User: The target is tRNA (cytidine(56)-2'-O)-methyltransferase from a Micrarchaeota archaeon.

Target sequence: MINVLAIGRNSYQNSLDLCVTSRALGASEITFIGKKDARLVNYINRMNSKWGGKFKVSFAKSCEEFLKTSDKAIKIYLTRYGTSFQEKSAMIITYKRIVLIVTDKEDVDYINKISDFKISITSQPHCRAASIAVFLHEYYKGRELAMHFENAAYKISQNGATEIKK

Starting minibinder: SDDDDDDVDQDEFNEFFLILLALAKQSGMSDAELDEMLDRFGGDEMERMFRRLIRQYGGTMSLAELAELLLQQIRQAMQ

Structure prediction before any mutation:
Amino acid sequence: MINVLAIGRNSYQNSLDLCVTSRALGASEITFIGKKDARLVNYINRMNSKWGGKFKVSFAKSCEEFLKTSDKAIKIYLTRYGTSFQEKSAMIITYKRIVLIVTDKEDVDYINKISDFKISITSQPHCRAASIAVFLHEYYKGRELAMHFENAAYKISQNGATEIKK
Amino acid sequence: SDDDDDDVDQDEFNEFFLILLALAKQSGMSDAELDEMLDRFGGDEMERMFRRLIRQYGGTMSLAELAELLLQQIRQAMQ
Repeated sequence: MINVLAIGRNSYQNSLDLCVTSRALGASEITFIGKKDARLVNYINRMNSKWGGKFKVSFAKSCEEFLKTSDKAIKIYLTRYGTSFQEKSAMIITYKRIVLIVTDKEDVDYINKISDFKISITSQPHCRAASIAVFLHEYYKGRELAMHFENAAYKISQNGATEIKK
Repeated sequence: SDDDDDDVDQDEFNEFFLILLALAKQSGMSDAELDEMLDRFGGDEMERMFRRLIRQYGGTMSLAELAELLLQQIRQAMQ
């Protein structure tokens, strides 16, 4: 079970990109640090109704409060200043409960202290959603690409989106 | 309560957004029309429109009155 923790200031569009990427590629939940955004909650509820699944968006007042309920999960800080994922992936993918931590904050000391691993996906600048996607793909070994989403109202094929009746 | 994000009063905007959704449903918008409204206007554009309305009318209109005004503008834009 893979969950995401997003720390730092997030525009609506950046938050949405993190949510839809995480959902599509097999994460179970994303938690944002900060105040609830009703637009984002509404959007994800509509996504679940339309495309299926049980992906959850949550908001915590602080990392400390989040960690009280996530104590047994392995915390992996995704940052370009970390240890190479390519070198560590064989060990990391053996963990069954993981929290992926992403941030755009300048000061990373607090996050380093709460993380079990500090992992670099690449040494180049790129969006946080890309880091999540590469991690999930290696973790699931491509099985997430054909994942079934329960109770979808629509399905997508190369011919477009069609309503699922009955 | 001491978050650093003061660009938008998130609690006030959340309330406005939920009122707008309720008014849209009460006015008879179908699920398909509601999806179109939210896809076109439900993100950053709605926040920008809310900020303009608060600057112009925030001392004289309730959030419900602002939501009715915005919904009216959105319906015109969707025609």

Advisor: Every structure and every effect on binding here is a computed prediction, not a measurement.

User: The first design makes Q10M and D31E in the binder. Q10 rests against target K35, while D31 has no steady contact. Is the variant predicted to hold onto the target as well as before?

Advisor: Yes, and even better. M10 packs against target K35 and D37. E31 forms a salt bridge and a backbone hydrogen bond with target R46, which loses its bridge to binder D39. Extra reach may help at both positions, though neither substitution is tested alone. This becomes the current lead.

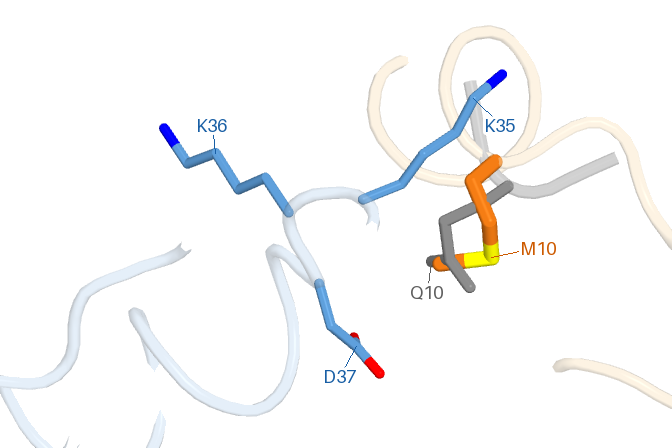
Q10M beside target K35, K36 and D37, with the old side chain gray, the new one orange and target residues blue. Each close-up shows one of several predicted models, with close polar atoms joined by dashes; some don't hold up in repeat predictions, and the text doesn't count them.

User: Assume E31Q and D44S are introduced. E31 pairs with target R46, and D44 grazes target S11, Y12, Q13 and R39. Is binding predicted to drop?

Advisor: Yes, sharply, and no reliable pose emerges. Both substitutions remove a negative charge near a target arginine, which may weaken the attraction.

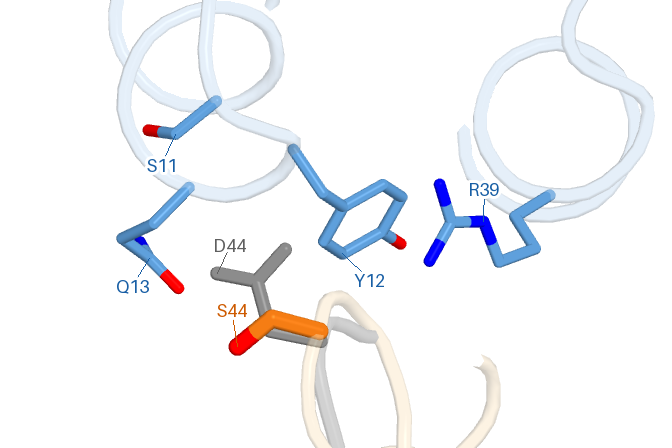
D44S overlaid on the earlier pose, near target S11, Y12, Q13 and R39.

User: Do E31D and D44L, at those same positions, improve predicted binding?

Advisor: No, they make it worse. D31 has no steady contact, binder D39 regains its bridge to target R46, and L44 only brushes target Y12 and R39. Aspartate may be too short at 31, although D44L could also contribute.

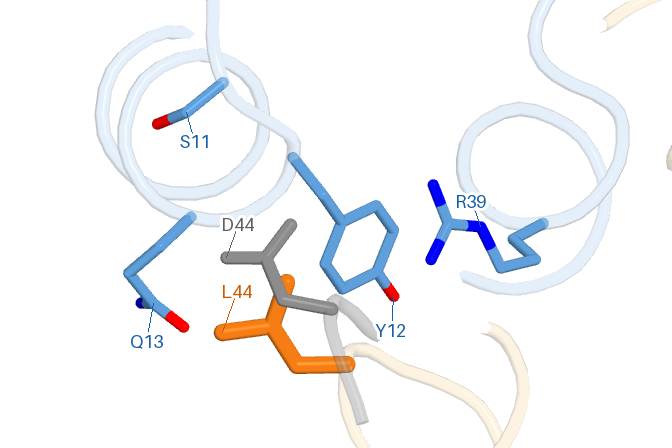
D44L near target S11, Y12, Q13 and R39.

User: Binder N14 hydrogen-bonds to the backbone of target K36 and A38 and packs against A38, while L21 leans on target N42. Do N14L and L21Q impair predicted binding?

Advisor: Yes, severely, leaving the placement uncertain. Leucine's side chain cannot make asparagine's hydrogen bonds, and glutamine makes a hydrophobic contact polar. Either could be responsible.

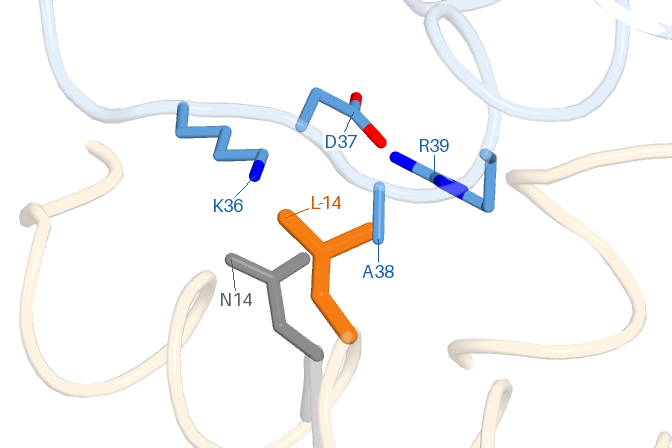
N14L overlaid on the earlier pose, beside target K36, D37, A38 and R39.

User: Binder G42, in helix 2, lightly touches target Y12 and R39. Is the G42V variant expected to hold on as well as before?

Advisor: Yes, better still. V42 packs against target R39 and hydrogen-bonds to it through its own backbone. Binder E47 also gains packing on that arginine, and D44 settles against target S11 and Y12. A compact hydrophobic side chain probably fills space that glycine leaves empty. G42V joins the current lead.

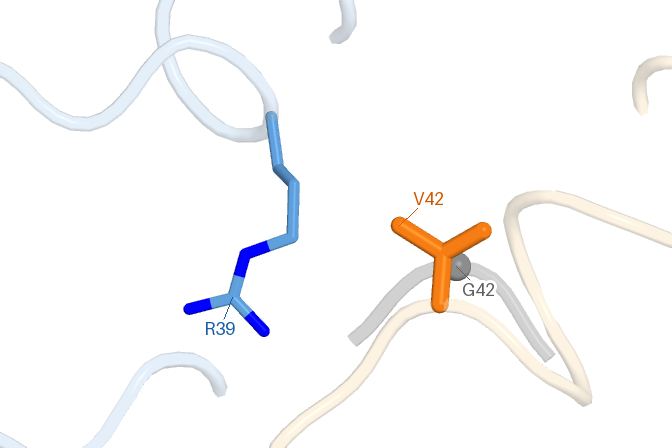
G42V beside target R39.

User: Suppose F17S is introduced. F17, in helix 1, lies against target A38, R39 and N42. Is binding predicted to drop?

Advisor: Yes, steeply, with no dependable pose. Serine is small and polar, so it presumably cannot replace the ring's broad packing surface.

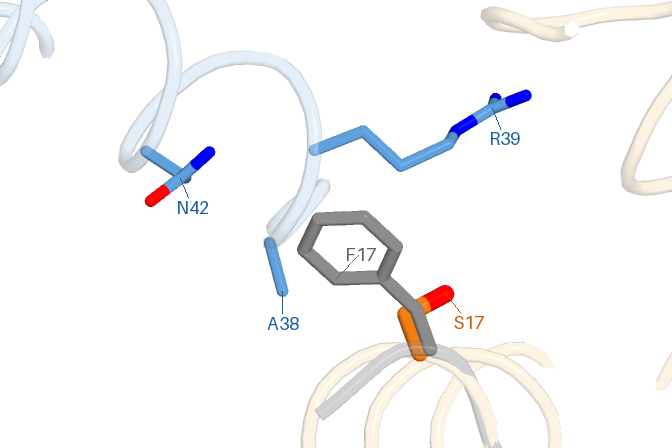
F17S overlaid on the earlier pose, facing target A38, R39 and N42.

User: What about F17W with V42Q, changing that ring and the valine against target R39? Do they improve predicted binding?

Advisor: No, they make it much worse. W17 touches the same three residues as F17. Q42 packs against and hydrogen-bonds with target Y12 and R39, but binder D44 loses its hold on target S11 and Y12. The larger side chains may disturb the fit, though the contacts alone don't explain so large a loss.

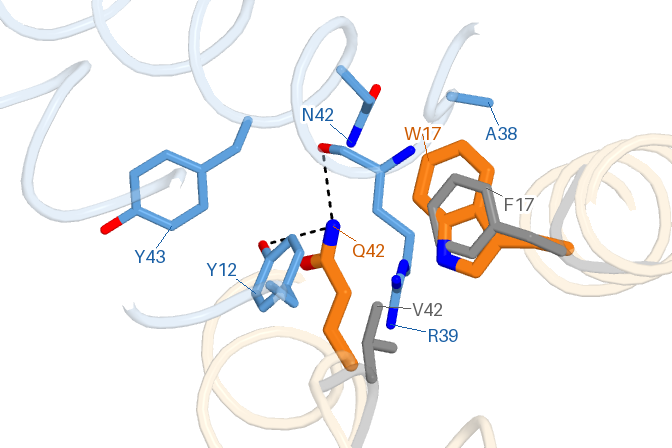
F17W and V42Q among target Y12, A38, R39, N42 and Y43.

User: In helix 2, L34 just reaches target R46, and D39 skims target Y43. Are L34I and D39L predicted to impair binding?

Advisor: No, they improve it. I34 packs against target R46, and L39 against target Y43. Binder L38 trades target R46 for Y43 and gains a backbone hydrogen bond to target Y12. Better hydrophobic packing plausibly outweighs two drawbacks: binder D44 stops packing on that Y12, and binder K25 sits near the like-charged R46. Both substitutions enter the current lead.

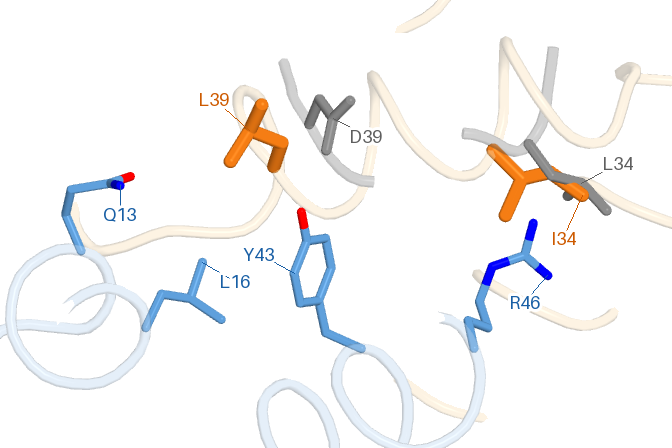
D39L and L34I with target Q13, L16, Y43 and R46.

User: Binder F13 packs against target R39, and L38 contacts target Y12 and Y43. With F13Y and L38Y, is the binder predicted to hold on as well?

Advisor: No, far less well, and its position becomes uncertain. The added hydroxyl at 13 or the bulky ring at 38 may crowd the interface.

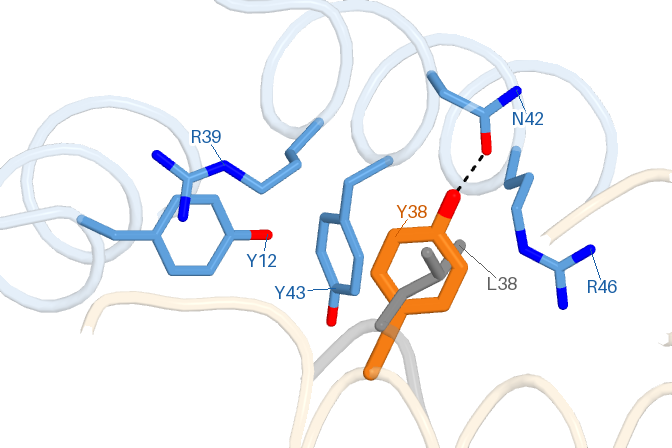
L38Y among target Y12, R39, N42, Y43 and R46.

User: Assume L66M and Q73R are made in helix 4, where neither original residue steadily touches the target. Is binding predicted to drop?

Advisor: No, it stays about level. The new residues make no steady contact either, which likely explains the indifference. The current lead is unchanged.

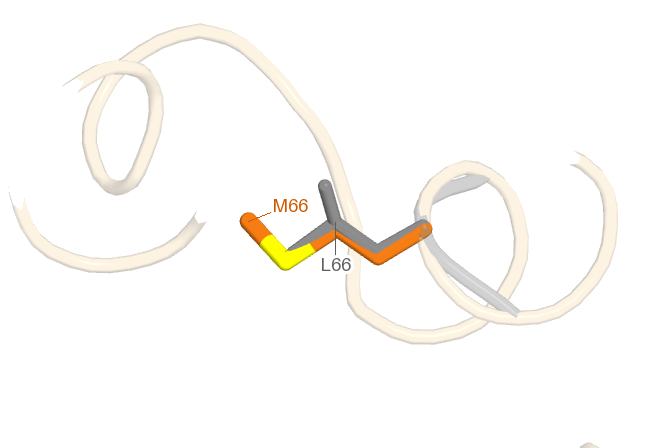
L66M, with no target residue close enough to draw.

User: Binder L39 packs against target Y43, and E47 forms a salt bridge with target R39. Do L39E and E47W improve predicted binding?

Advisor: No, they make it worse. E39 still packs against target Y43 and adds a hydrogen bond, but W47 hardly touches target R39. Binder L38 shifts from target Y12 and Y43 back to R46, and V42 loses its packing on that Y12. The missing salt bridge and disrupted tyrosine contacts probably outweigh the new bond.

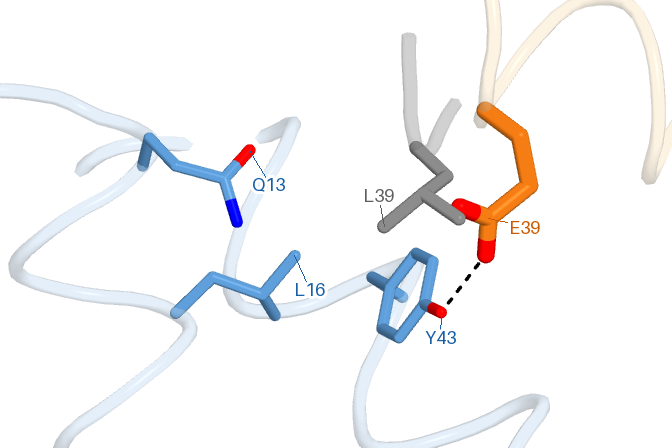
L39E near target Q13, L16 and Y43.

User: In the current lead, L21 only grazes target N42, while D35 bridges to target R46 and K50. Do L21M and D35N impair predicted binding?

Advisor: Yes, heavily, and no convincing pose remains. Asparagine keeps aspartate's shape but lacks the charge for those salt bridges. That is a plausible cause, though L21M may share the blame.

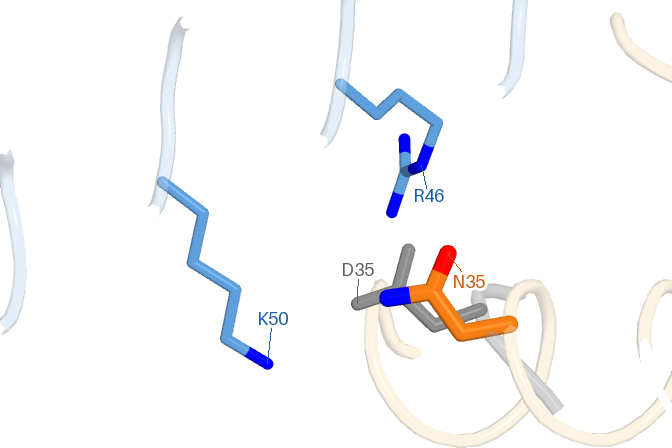
D35N overlaid on the earlier pose, near target R46 and K50.

User: Binder D7 rests against target K35. Is the D7E variant expected to hold on as well as before?

Advisor: No, it holds on less well. E7 has no steady target contact. Since the charge is unchanged, the shorter side chain seems to fit here better.

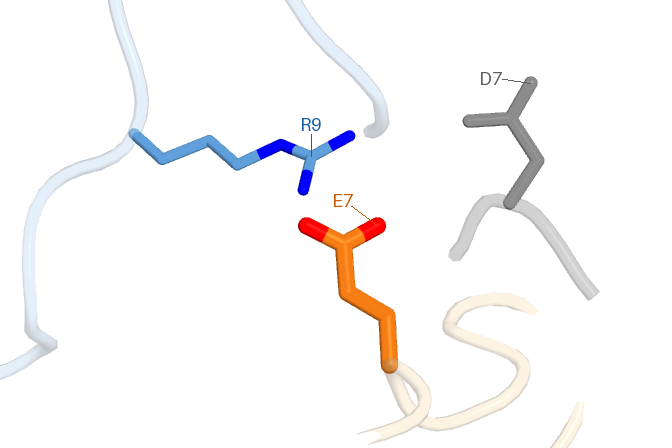
D7E near target R9, with the old binder overlaid on the new pose.

User: Suppose M10D and V42N are introduced. M10 packs against target K35 and D37, and V42 against target Y12 and R39. Is binding predicted to drop?

Advisor: Yes, greatly, with no trustworthy pose. Both replace hydrophobic packing residues with polar ones, and D10 might also be repelled by target D37.

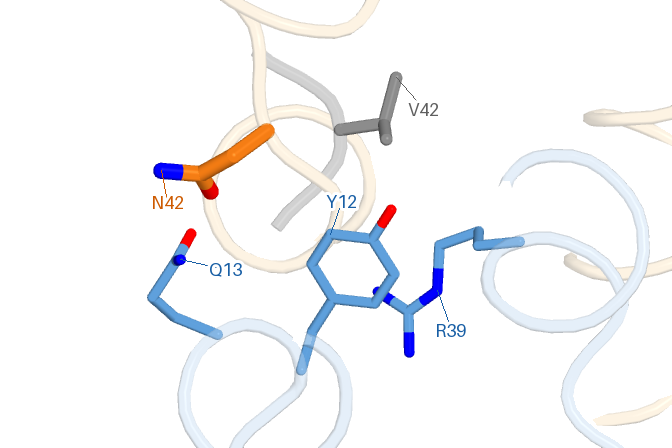
V42N near target Y12, Q13 and R39.

User: F13 lies against target R39, and G43, in a binder loop, hydrogen-bonds to that arginine through its backbone. Do F13W and G43F improve predicted binding?

Advisor: No, they make it far worse, and the pose is unresolved. Larger rings may not fit around the arginine, or the loop may need glycine's flexibility.

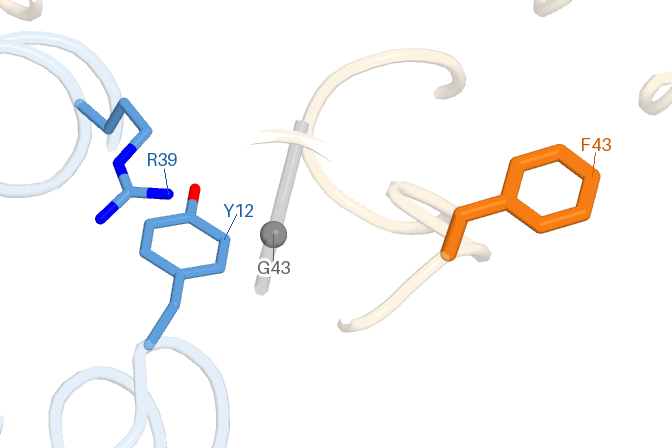
G43F overlaid on the earlier pose, near target Y12 and R39.

User: Which design is best overall, and what does this target want from a binder?

Advisor: The best carries Q10M, D31E, L34I, D39L and G42V. It is predicted to bind far better than the start, with a confidently modelled interface.

Final sequence: SDDDDDDVDMDEFNEFFLILLALAKQSGMSEAEIDEMLLRFVGDEMERMFRRLIRQYGGTMSLAELAELLLQQIRQAMQ

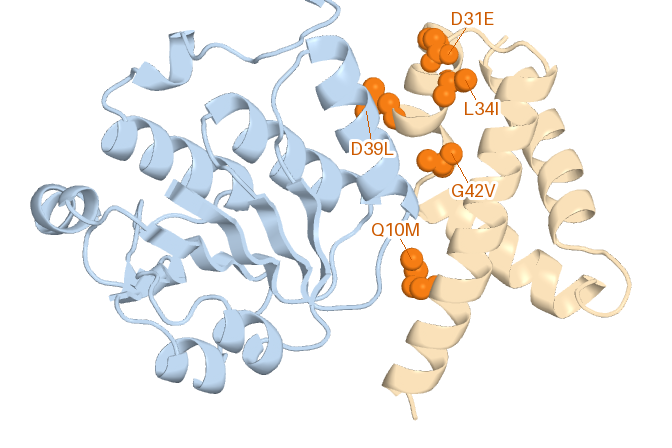
The final complex, with the target pale blue, the binder pale orange and side chains that differ from the start as orange spheres.

The predictions favor a close fit around target R39, with binder F13, F17 and V42 packing against it, G43 offering its backbone and E47 supplying a negative charge. They favor acidic E31 and D35 at target R46, with D35 also reaching target K50. Hydrophobic I34 covers that R46, and binder L38 and L39 cover target Y43. Along helix 1, M10 and the short D7 suit target K35, and N14 supplies hydrogen bonds to the target backbone.

They disfavor neutralizing the interface acids, enlarging the rings at binder 13 and 17, adding bulk at 38 or 43, and placing polar residues at 17 or 42. Only G42V, F17S and D7E are tested alone, so the other preferences are less certain.